The target was the TrpR-related protein YerC/YecD from Enterococcus.

Target sequence: MKIDKIQDGHGDEFFRSLLALETLEDCYNYFDDLMTLKELDSMIQRFEVAKLLVLNKTYSDISEATGSSTTTISRVKRILDEGNGGLLEMVHRIDEQDDRELHR

Starting nanobody, numbered sequentially along its chain: QVQLQESGGGLVQPGGSLRLSCAASGFTLRNNNNYWVRQAPEKGLEWVSTISAGDGSTYYKESVKGRFTVSRDNAKNTLYLQMNSLKPEDAAQYYCATPLDTGYNHYRLYRGQGTQVTVSS

In silico complex, binder last:
């Protein structure tokens, strides 16, 4: 994993802080304090690009919907195809949660 | 109408094999990416395998690579997962998932009811 370069006590502590978030409001408050809007927007954009790729949308559709460059879309596709599965798993989990909410 | 029906689960000993099937009706599987995902009790969905739309490229979670094989029979509109060398950690409810246009411009992954895989001594 490329993240091995930061797997030390500090990395584990940071990721435990993410696991301590309990509500959507907690997430907004925490990341608003921790990150610039540009940084957060970039992360949100990558997740939306991943979602649309999993749904088999075209690069043109994705670019129009997200404002992403084809370079960004291609990078996310490579991560989904060749990565560790963490992003792909999360897209499936969020979709499943949304489906439960609609059919509750 | 639109339906995904998983089958082929069961009880197997460690080291055993199972072949899961996912029969689709109401739409064409190969036009979309198709996924196998699984869920153990009290845990979130875990991605297992992908077969891509069109060219049928296959991808696997590292923990199943070399043991599991995803395939698609386009004539039968059916997705398969061949699971060999099964381990206790593979025990889960297995679902096939595919994108589906619901007619409201919603981007949804459709899943069937799932099929249970149990691995025990």
């Amino acid at each position: 994993m490329k993240i091995d370069k930061i797997q030390d006590g500090h990395g584990d502590e940071f990721f435990r802080s993410l696991l301590a978030l309990e509500t959507l409001e907690d997430c907004y408050n925490y990341f608003d304090d921790l990150m610039t809007l540009k940084e957060l927007d970039s992360m949100i954009q990558r997740f939306e690009v991943a979602k649309l790729l999993v749904l088999n949308k075209t690069y043109s559709d994705i670019s129009e919907a997200t404002g992403s460059s084809t370079t960004t879309i291609s990078r996310v596709k490579r991560i989904l195809d060749e990565g560790n599965g963490g992003l792909l798993e999360m897209v499936h989990r969020i979709d499943e949660q949304d489906d439960r909410e609609l059919h509750r | 109408q639109v339906q995904l029906q998983e089958s082929g689960g069961g009880l197997v000993q460690p080291g055993g094999s199972l072949r899961l099937s996912c029969a689709a009706s109401g739409f064409t599987l190969r036009n979309n990416n198709n996924y196998w995902v699984r869920q153990a009790p009290e845990k979130g969905l875990e991605w297992v395998s992908t077969i891509s739309a069109g060219d049928g490229s296959t991808y696997y979670k590292e923990s199943v690579k070399g043991r599991f094989t995803v395939s698609r029979d386009n004539a039968k509109n059916t997705l398969y997962l061949q699971m060999n060398s099964l381990k206790p950690e593979d025990a889960a409810q297995y679902y096939c998932a595919t994108p589906l246009d619901t007619g409201y411009n919603h981007y949804r992954l459709y899943r069937g009811q799932g099929t249970q895989v149990t691995v025990s001594s």

No experimental measurements were used; all structures and binding effects were computational predictions.

The first variant, Asn33 to Tyr with Leu109 to Asn in the binder, produced far looser predicted binding than the starting sequence. Leu109, in CDR3, had rested against target Val54, Leu55, His92 and Asp95, whereas Asn33, in CDR1, had only grazed the target. The variant could not be placed reliably. A polar amide probably suited that partly nonpolar patch poorly, although the two substitutions were not separated.

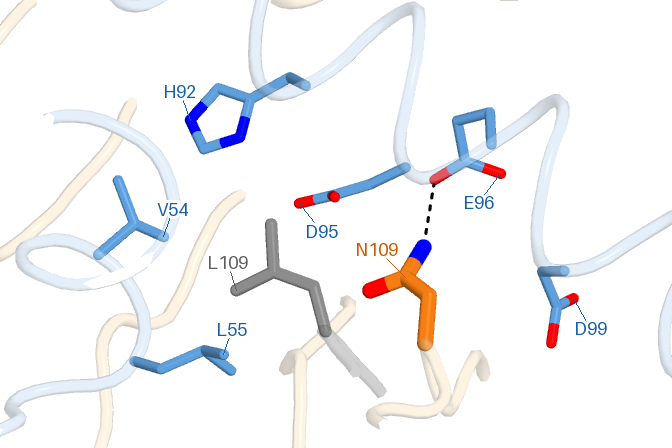
Leu109 to Asn is shown with the old side chain in gray, the new one in orange, and target residues including Val54, Leu55, His92 and Asp95 in blue. Only one of the repeated predictions is pictured each time, with dashes for its possible hydrogen bonds; the text goes by what most predictions agree on, which may be fewer bonds.

Tyr107 to Arg, in CDR3, made predicted binding much weaker. The tyrosine had lain against target Leu52, Leu55 and Lys57, and no dependable binding mode emerged with arginine. A positive charge near Lys57 may have been unfavorable.

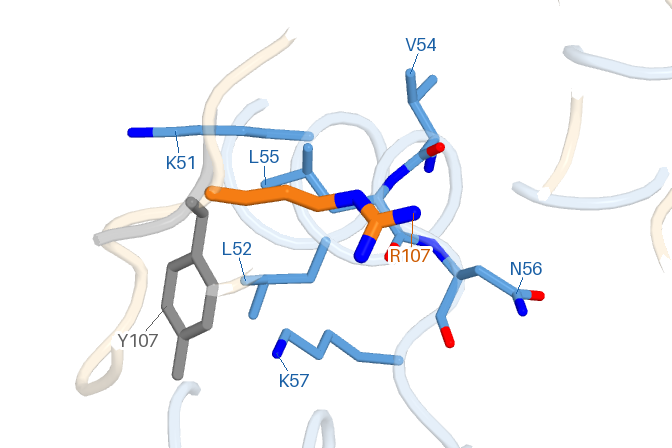
Tyr107 to Arg is superimposed on the parent pose beside target Lys51, Leu52, Leu55 and Lys57.

According to the model, Asn31 to Asp in CDR1 with Ala53 to Gly in CDR2 probably left recognition of the target intact. Residue 31 kept its backbone hydrogen bond to target Asn56, an interaction that need not depend on the side chain, and glycine gave up only a marginal contact with the same residue. Neither substitution was carried forward.

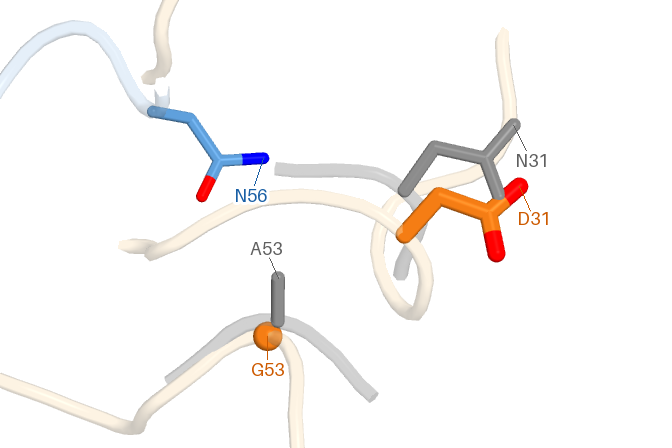
Asn31 to Asp and Ala53 to Gly are shown with target Asn56.

Tyr107 to Glu with Arg108 to Leu, when compared with the parent sequence, produced far looser predicted binding. The pair removed both the ring that had covered target Leu52 and Leu55 and an arginine at the edge of the target's acidic Asp95, Asp98 and Asp99. Either loss could have mattered, and the modelled complex was too uncertain to distinguish them.

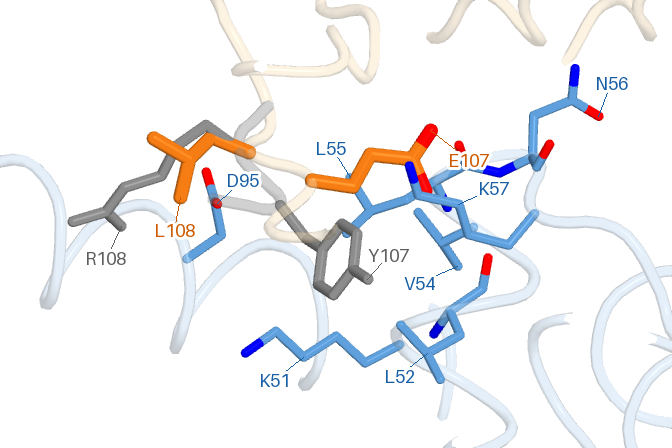
Tyr107 to Glu and Arg108 to Leu are overlaid on the parent pose near target Leu52, Leu55, Lys57 and Asp95.

Asn31 to Gln with Leu109 to Lys made computed binding much weaker. No reliable arrangement was found to replace the hydrogen bond of Asn31 to target Asn56 and the packing of Leu109 against target Val54 and Leu55. Both variants with a polar residue at 109 had now fared badly, which suggested a need for hydrophobic character there, though each carried another substitution.

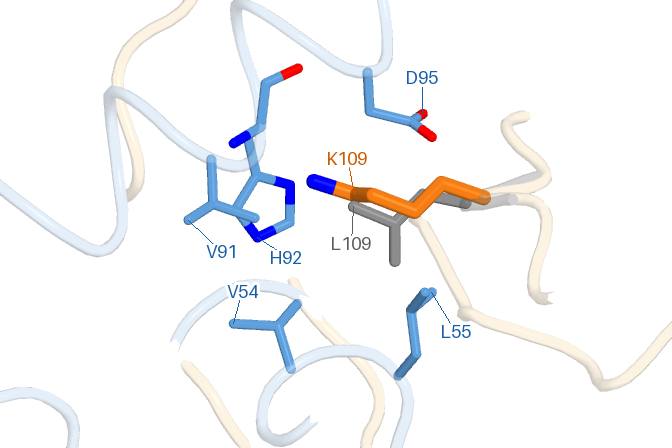
Leu109 to Lys is laid onto the parent pose among target Val54, Leu55, Val91, His92 and Asp95.

In the model, the combination of Asn33 to His, Tyr35 to Phe, Ala97 to Glu and Arg108 to Asn probably impaired recognition. Of the original residues, only Tyr35 had made substantial contact, touching target Val54, Leu88 and His92 and hydrogen bonding to the Val54 backbone. Phenylalanine lacks the hydroxyl for that bond, but with four changes and no trustworthy structure, the cause remained open.

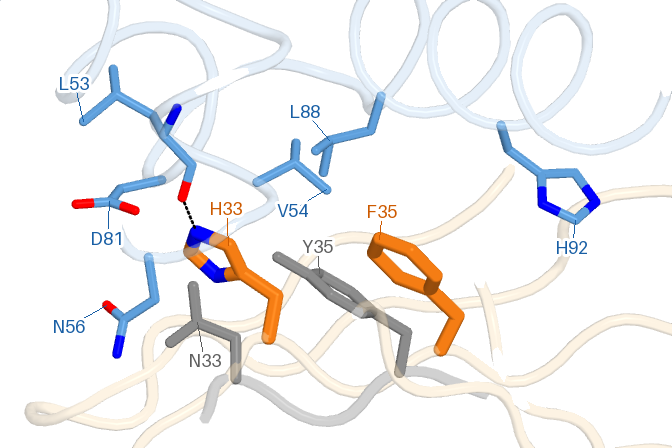
Asn33 to His and Tyr35 to Phe are shown with target Leu53, Val54, Asn56, Leu88 and His92.

Pro99 to Val, in CDR3, produced far looser predicted binding than the parent sequence. Proline had sat against target Leu55, and the valine variant had no well-defined placement. Because valine is also small and nonpolar, the loss pointed to the backbone restraint imposed by the proline ring.

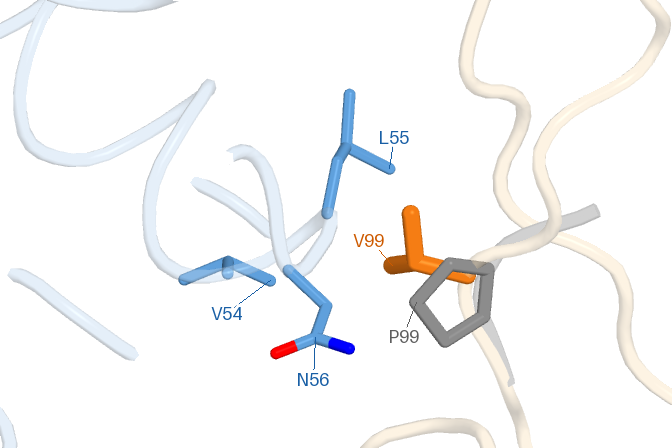
Pro99 to Val is superimposed on the parent pose next to target Val54, Leu55 and Asn56.

Pro99 to Met made predicted binding much weaker. A longer, flexible side chain could in principle have preserved the contact with target Leu55, yet no convincing complex resulted. This supported the inference that proline helped to shape the loop.

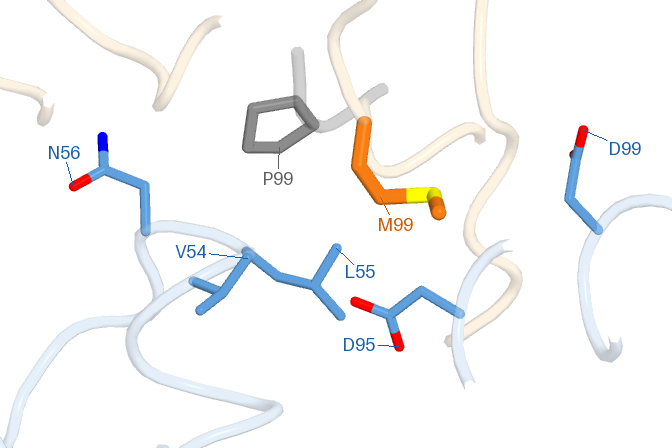
Pro99 to Met is shown near target Val54, Leu55 and Asn56.

Per the model, Tyr107 to Gln probably enhanced recognition of the target. Glutamine retained the contacts with target Leu55 and Lys57 and relinquished Leu52, so the contacts alone did not explain the gain. An aromatic ring was apparently dispensable, and a neutral side chain was accepted where arginine had not been. This variant became the parent sequence.

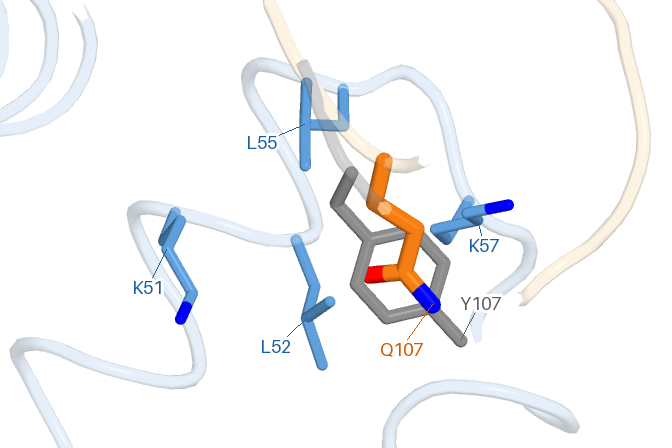
Tyr107 to Gln is shown with target Lys51, Leu52, Leu55 and Lys57.

Ser57 to Thr, Tyr104 to Ser, Gln107 to Trp and Leu109 to Ile together produced tighter predicted binding than the new parent sequence. Binder residues 57 and 104 had no persistent target contact before or after. Tryptophan added target Asn56 to the contacts made by glutamine, while isoleucine lost Leu55 but kept Val54, His92 and the backbone hydrogen bond to Asp95.

Hydrogen bonds nearby were rearranged. Binder Asn32 and Asn105 gained bonds to target Asn56 and Lys57, respectively, while binder Asn31 and Tyr35 lost theirs. No single substitution could be credited, and all four were carried forward.

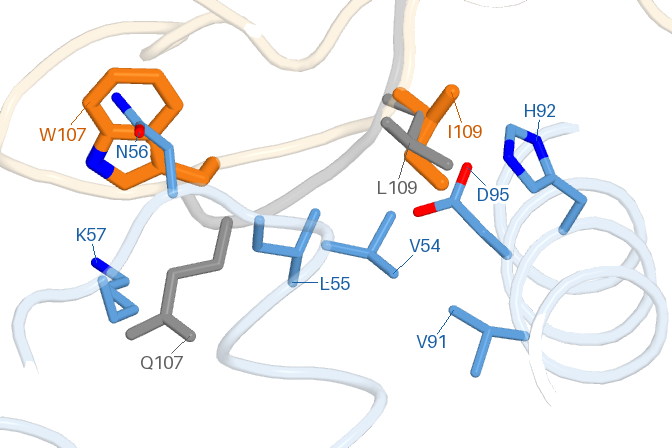
Leu109 to Ile and Gln107 to Trp are shown with target Val54, Leu55, Asn56, Lys57, His92 and Asp95.

Asn31 to Gln, Tyr35 to Trp, Tyr59 to Phe and Arg108 to Leu made computed binding much weaker. In the parent sequence, Asn31 had only brushed target Asn56, but Tyr35 had fitted against Val54, Leu88 and His92, Tyr59 had touched Asp81, and Arg108 had formed a salt bridge with Asp99. Crowding by the larger indole and loss of the ion pair were both plausible causes, although the variant's own contacts could not be established.

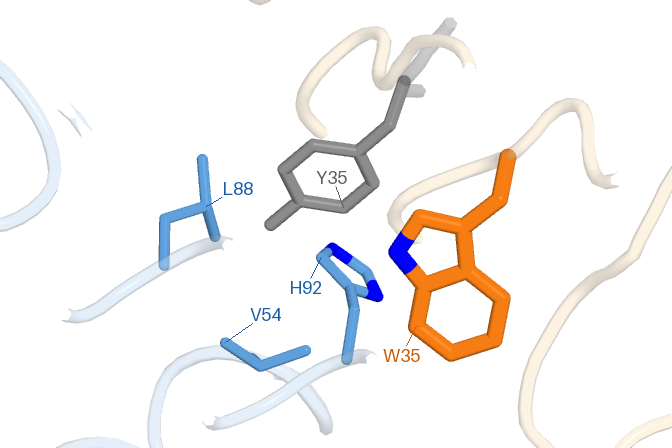
Tyr35 to Trp is shown with target Val54, Leu88 and His92.

By the model's account, Ala53 to Gly, Asp101 to Glu, Trp107 to Tyr and Ile109 to Phe probably impaired recognition severely. The binder shifted on the target. Gly53 skimmed target Asn56, Glu101 formed a salt bridge with Lys57, and both Tyr107 and Phe109 reached Val91. Meanwhile, the framework residues Val37 and Leu45 lost their contacts with target His92 and Glu96, and binder Asn32 lost its hydrogen bond. The local gains may have come at the expense of the overall fit, though no one substitution could be blamed.

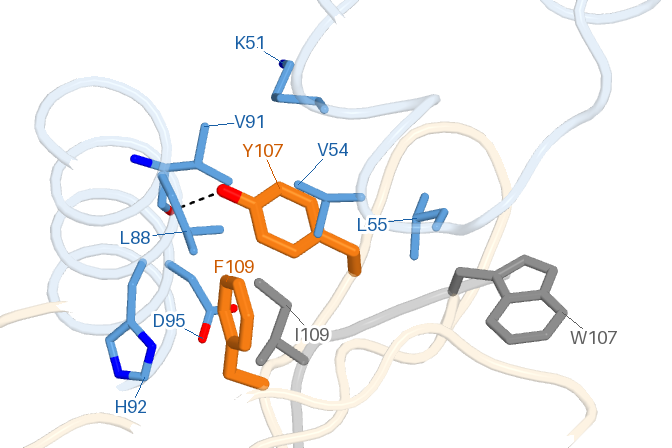
Ile109 to Phe and Trp107 to Tyr are shown among target Lys51, Val54, Leu55, Val91, His92 and Asp95.

Asp55 to Glu in the binder's CDR2, when compared with the parent sequence, produced roughly equivalent predicted binding. Neither acid engaged the target steadily. Elsewhere, binder Asn33 gained hydrogen bonds as Asn32 and Asn105 lost theirs, with no evident net benefit. The substitution was not retained.

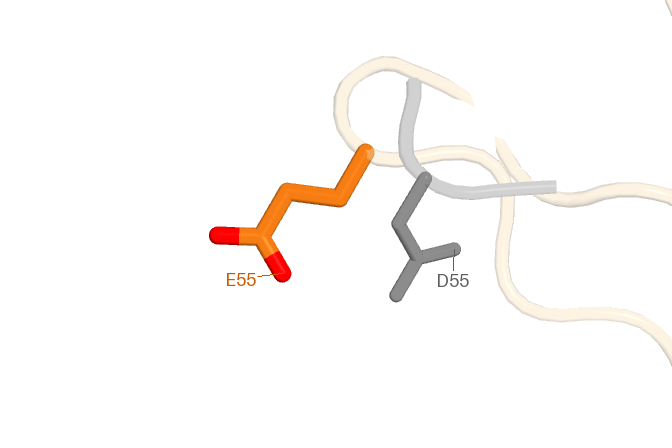
Asp55 to Glu is shown with no target residue close enough to be drawn.

Thr57 to Ser with Trp107 to Met made predicted binding stronger. Tryptophan had lain along target Leu55 and the loop residues Asn56 and Lys57, whereas methionine contacted the helical residues Lys51, Val54, Leu55 and Val91. Its flexible, nonpolar chain appeared well suited to this largely aliphatic surface. Binder Asn31 regained its bond to target Asn56, and Asn33 bonded to the backbone of target Leu53 and Val54, although Asn32 and Asn105 each lost a hydrogen bond. Since binder residue 57 still made no lasting contact, methionine was the likelier contributor, but it was not tested alone. Both substitutions entered the parent sequence.

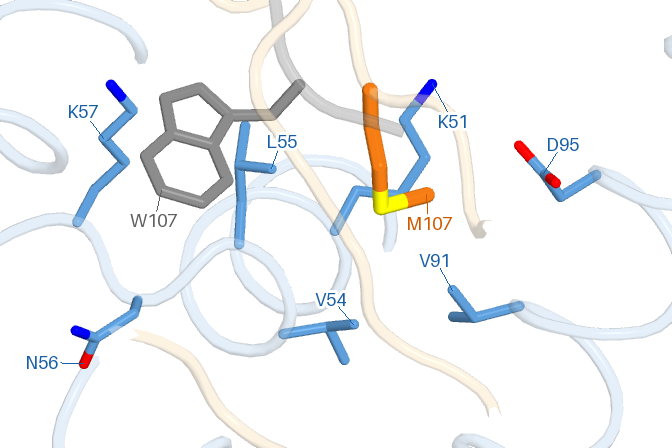
Trp107 to Met is shown with target Lys51, Val54, Leu55, Asn56, Lys57 and Val91.

Per the model, Asn33 to Tyr, Pro99 to Ala, Asp101 to Gln and Met107 to Trp probably impaired recognition greatly. The set removed the amide that bonded to the target backbone, the proline on target Val54, the charge now paired with target Lys57, and the methionine that reached target Val91. No credible complex was obtained, and the loss could not be apportioned among them.

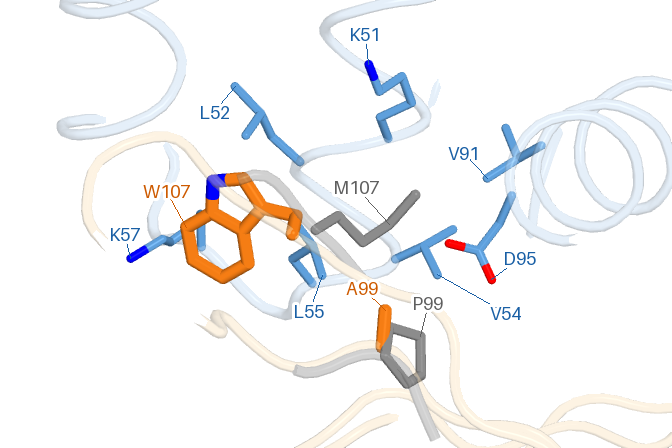
Met107 to Trp and Pro99 to Ala are shown with target Lys51, Val54, Leu55, Lys57 and Val91.

Asn105 to Tyr, in CDR3, produced predicted binding about equivalent to that of the parent sequence. Asparagine had touched target Leu52 and hydrogen bonded to Lys57, while tyrosine lay against Leu52, Lys57 and Ala65 without that bond. Broader packing perhaps offset the lost polar interaction, and asparagine was kept.

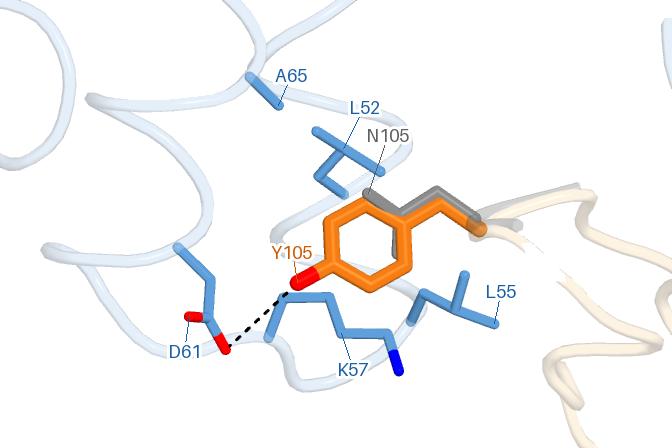
Asn105 to Tyr is shown with target Leu52, Lys57 and Ala65.

The best design overall was the variant that introduced Thr57 to Ser and Trp107 to Met. Its net differences from the start were Tyr104 to Ser, Tyr107 to Met and Leu109 to Ile. It ranked far above the start in predicted binding, although its interface was modelled with only moderate confidence.

Final sequence: QVQLQESGGGLVQPGGSLRLSCAASGFTLRNNNNYWVRQAPEKGLEWVSTISAGDGSTYYKESVKGRFTVSRDNAKNTLYLQMNSLKPEDAAQYYCATPLDTGSNHMRIYRGQGTQVTVSS

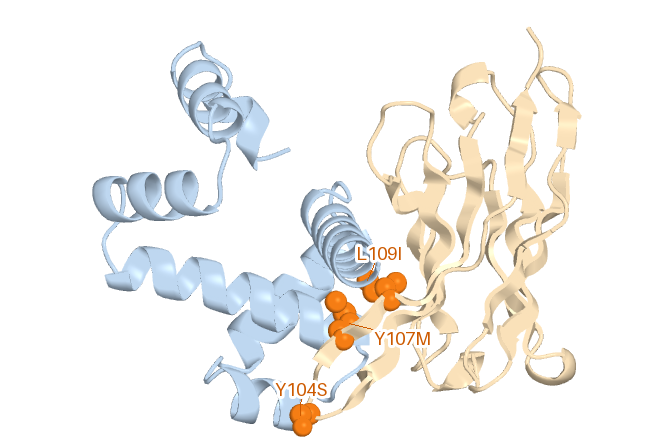
The whole final complex is shown with the target in pale blue, the binder in pale orange, and side chains that differ from the start as orange spheres.

The predictions favored a binder that covered target Val54, Leu55, Val91 and His92 with nonpolar CDR3 side chains: proline at 99, a neutral residue at 107 with methionine in the best design, and isoleucine or leucine at 109. Polar contacts surrounded this core. Binder Asn31 and Asn33 hydrogen bonded to the target segment from Leu53 to Asn56, while Asp101 and Arg108 complemented the charges of target Lys57 and Asp99. Binder Tyr35 and the unvaried framework residues Val37, Leu45, Trp47 and Lys61 engaged the target helix from Leu88 to Glu96.

The predictions tolerated the single substitutions at binder positions 55 and 105, but argued most directly against replacing Pro99 or placing arginine at 107. On the less certain evidence of combined substitutions, they also disfavored glutamate at 107, polar or aromatic residues at 109, rings at 33, and the replacement of Tyr35 or Arg108.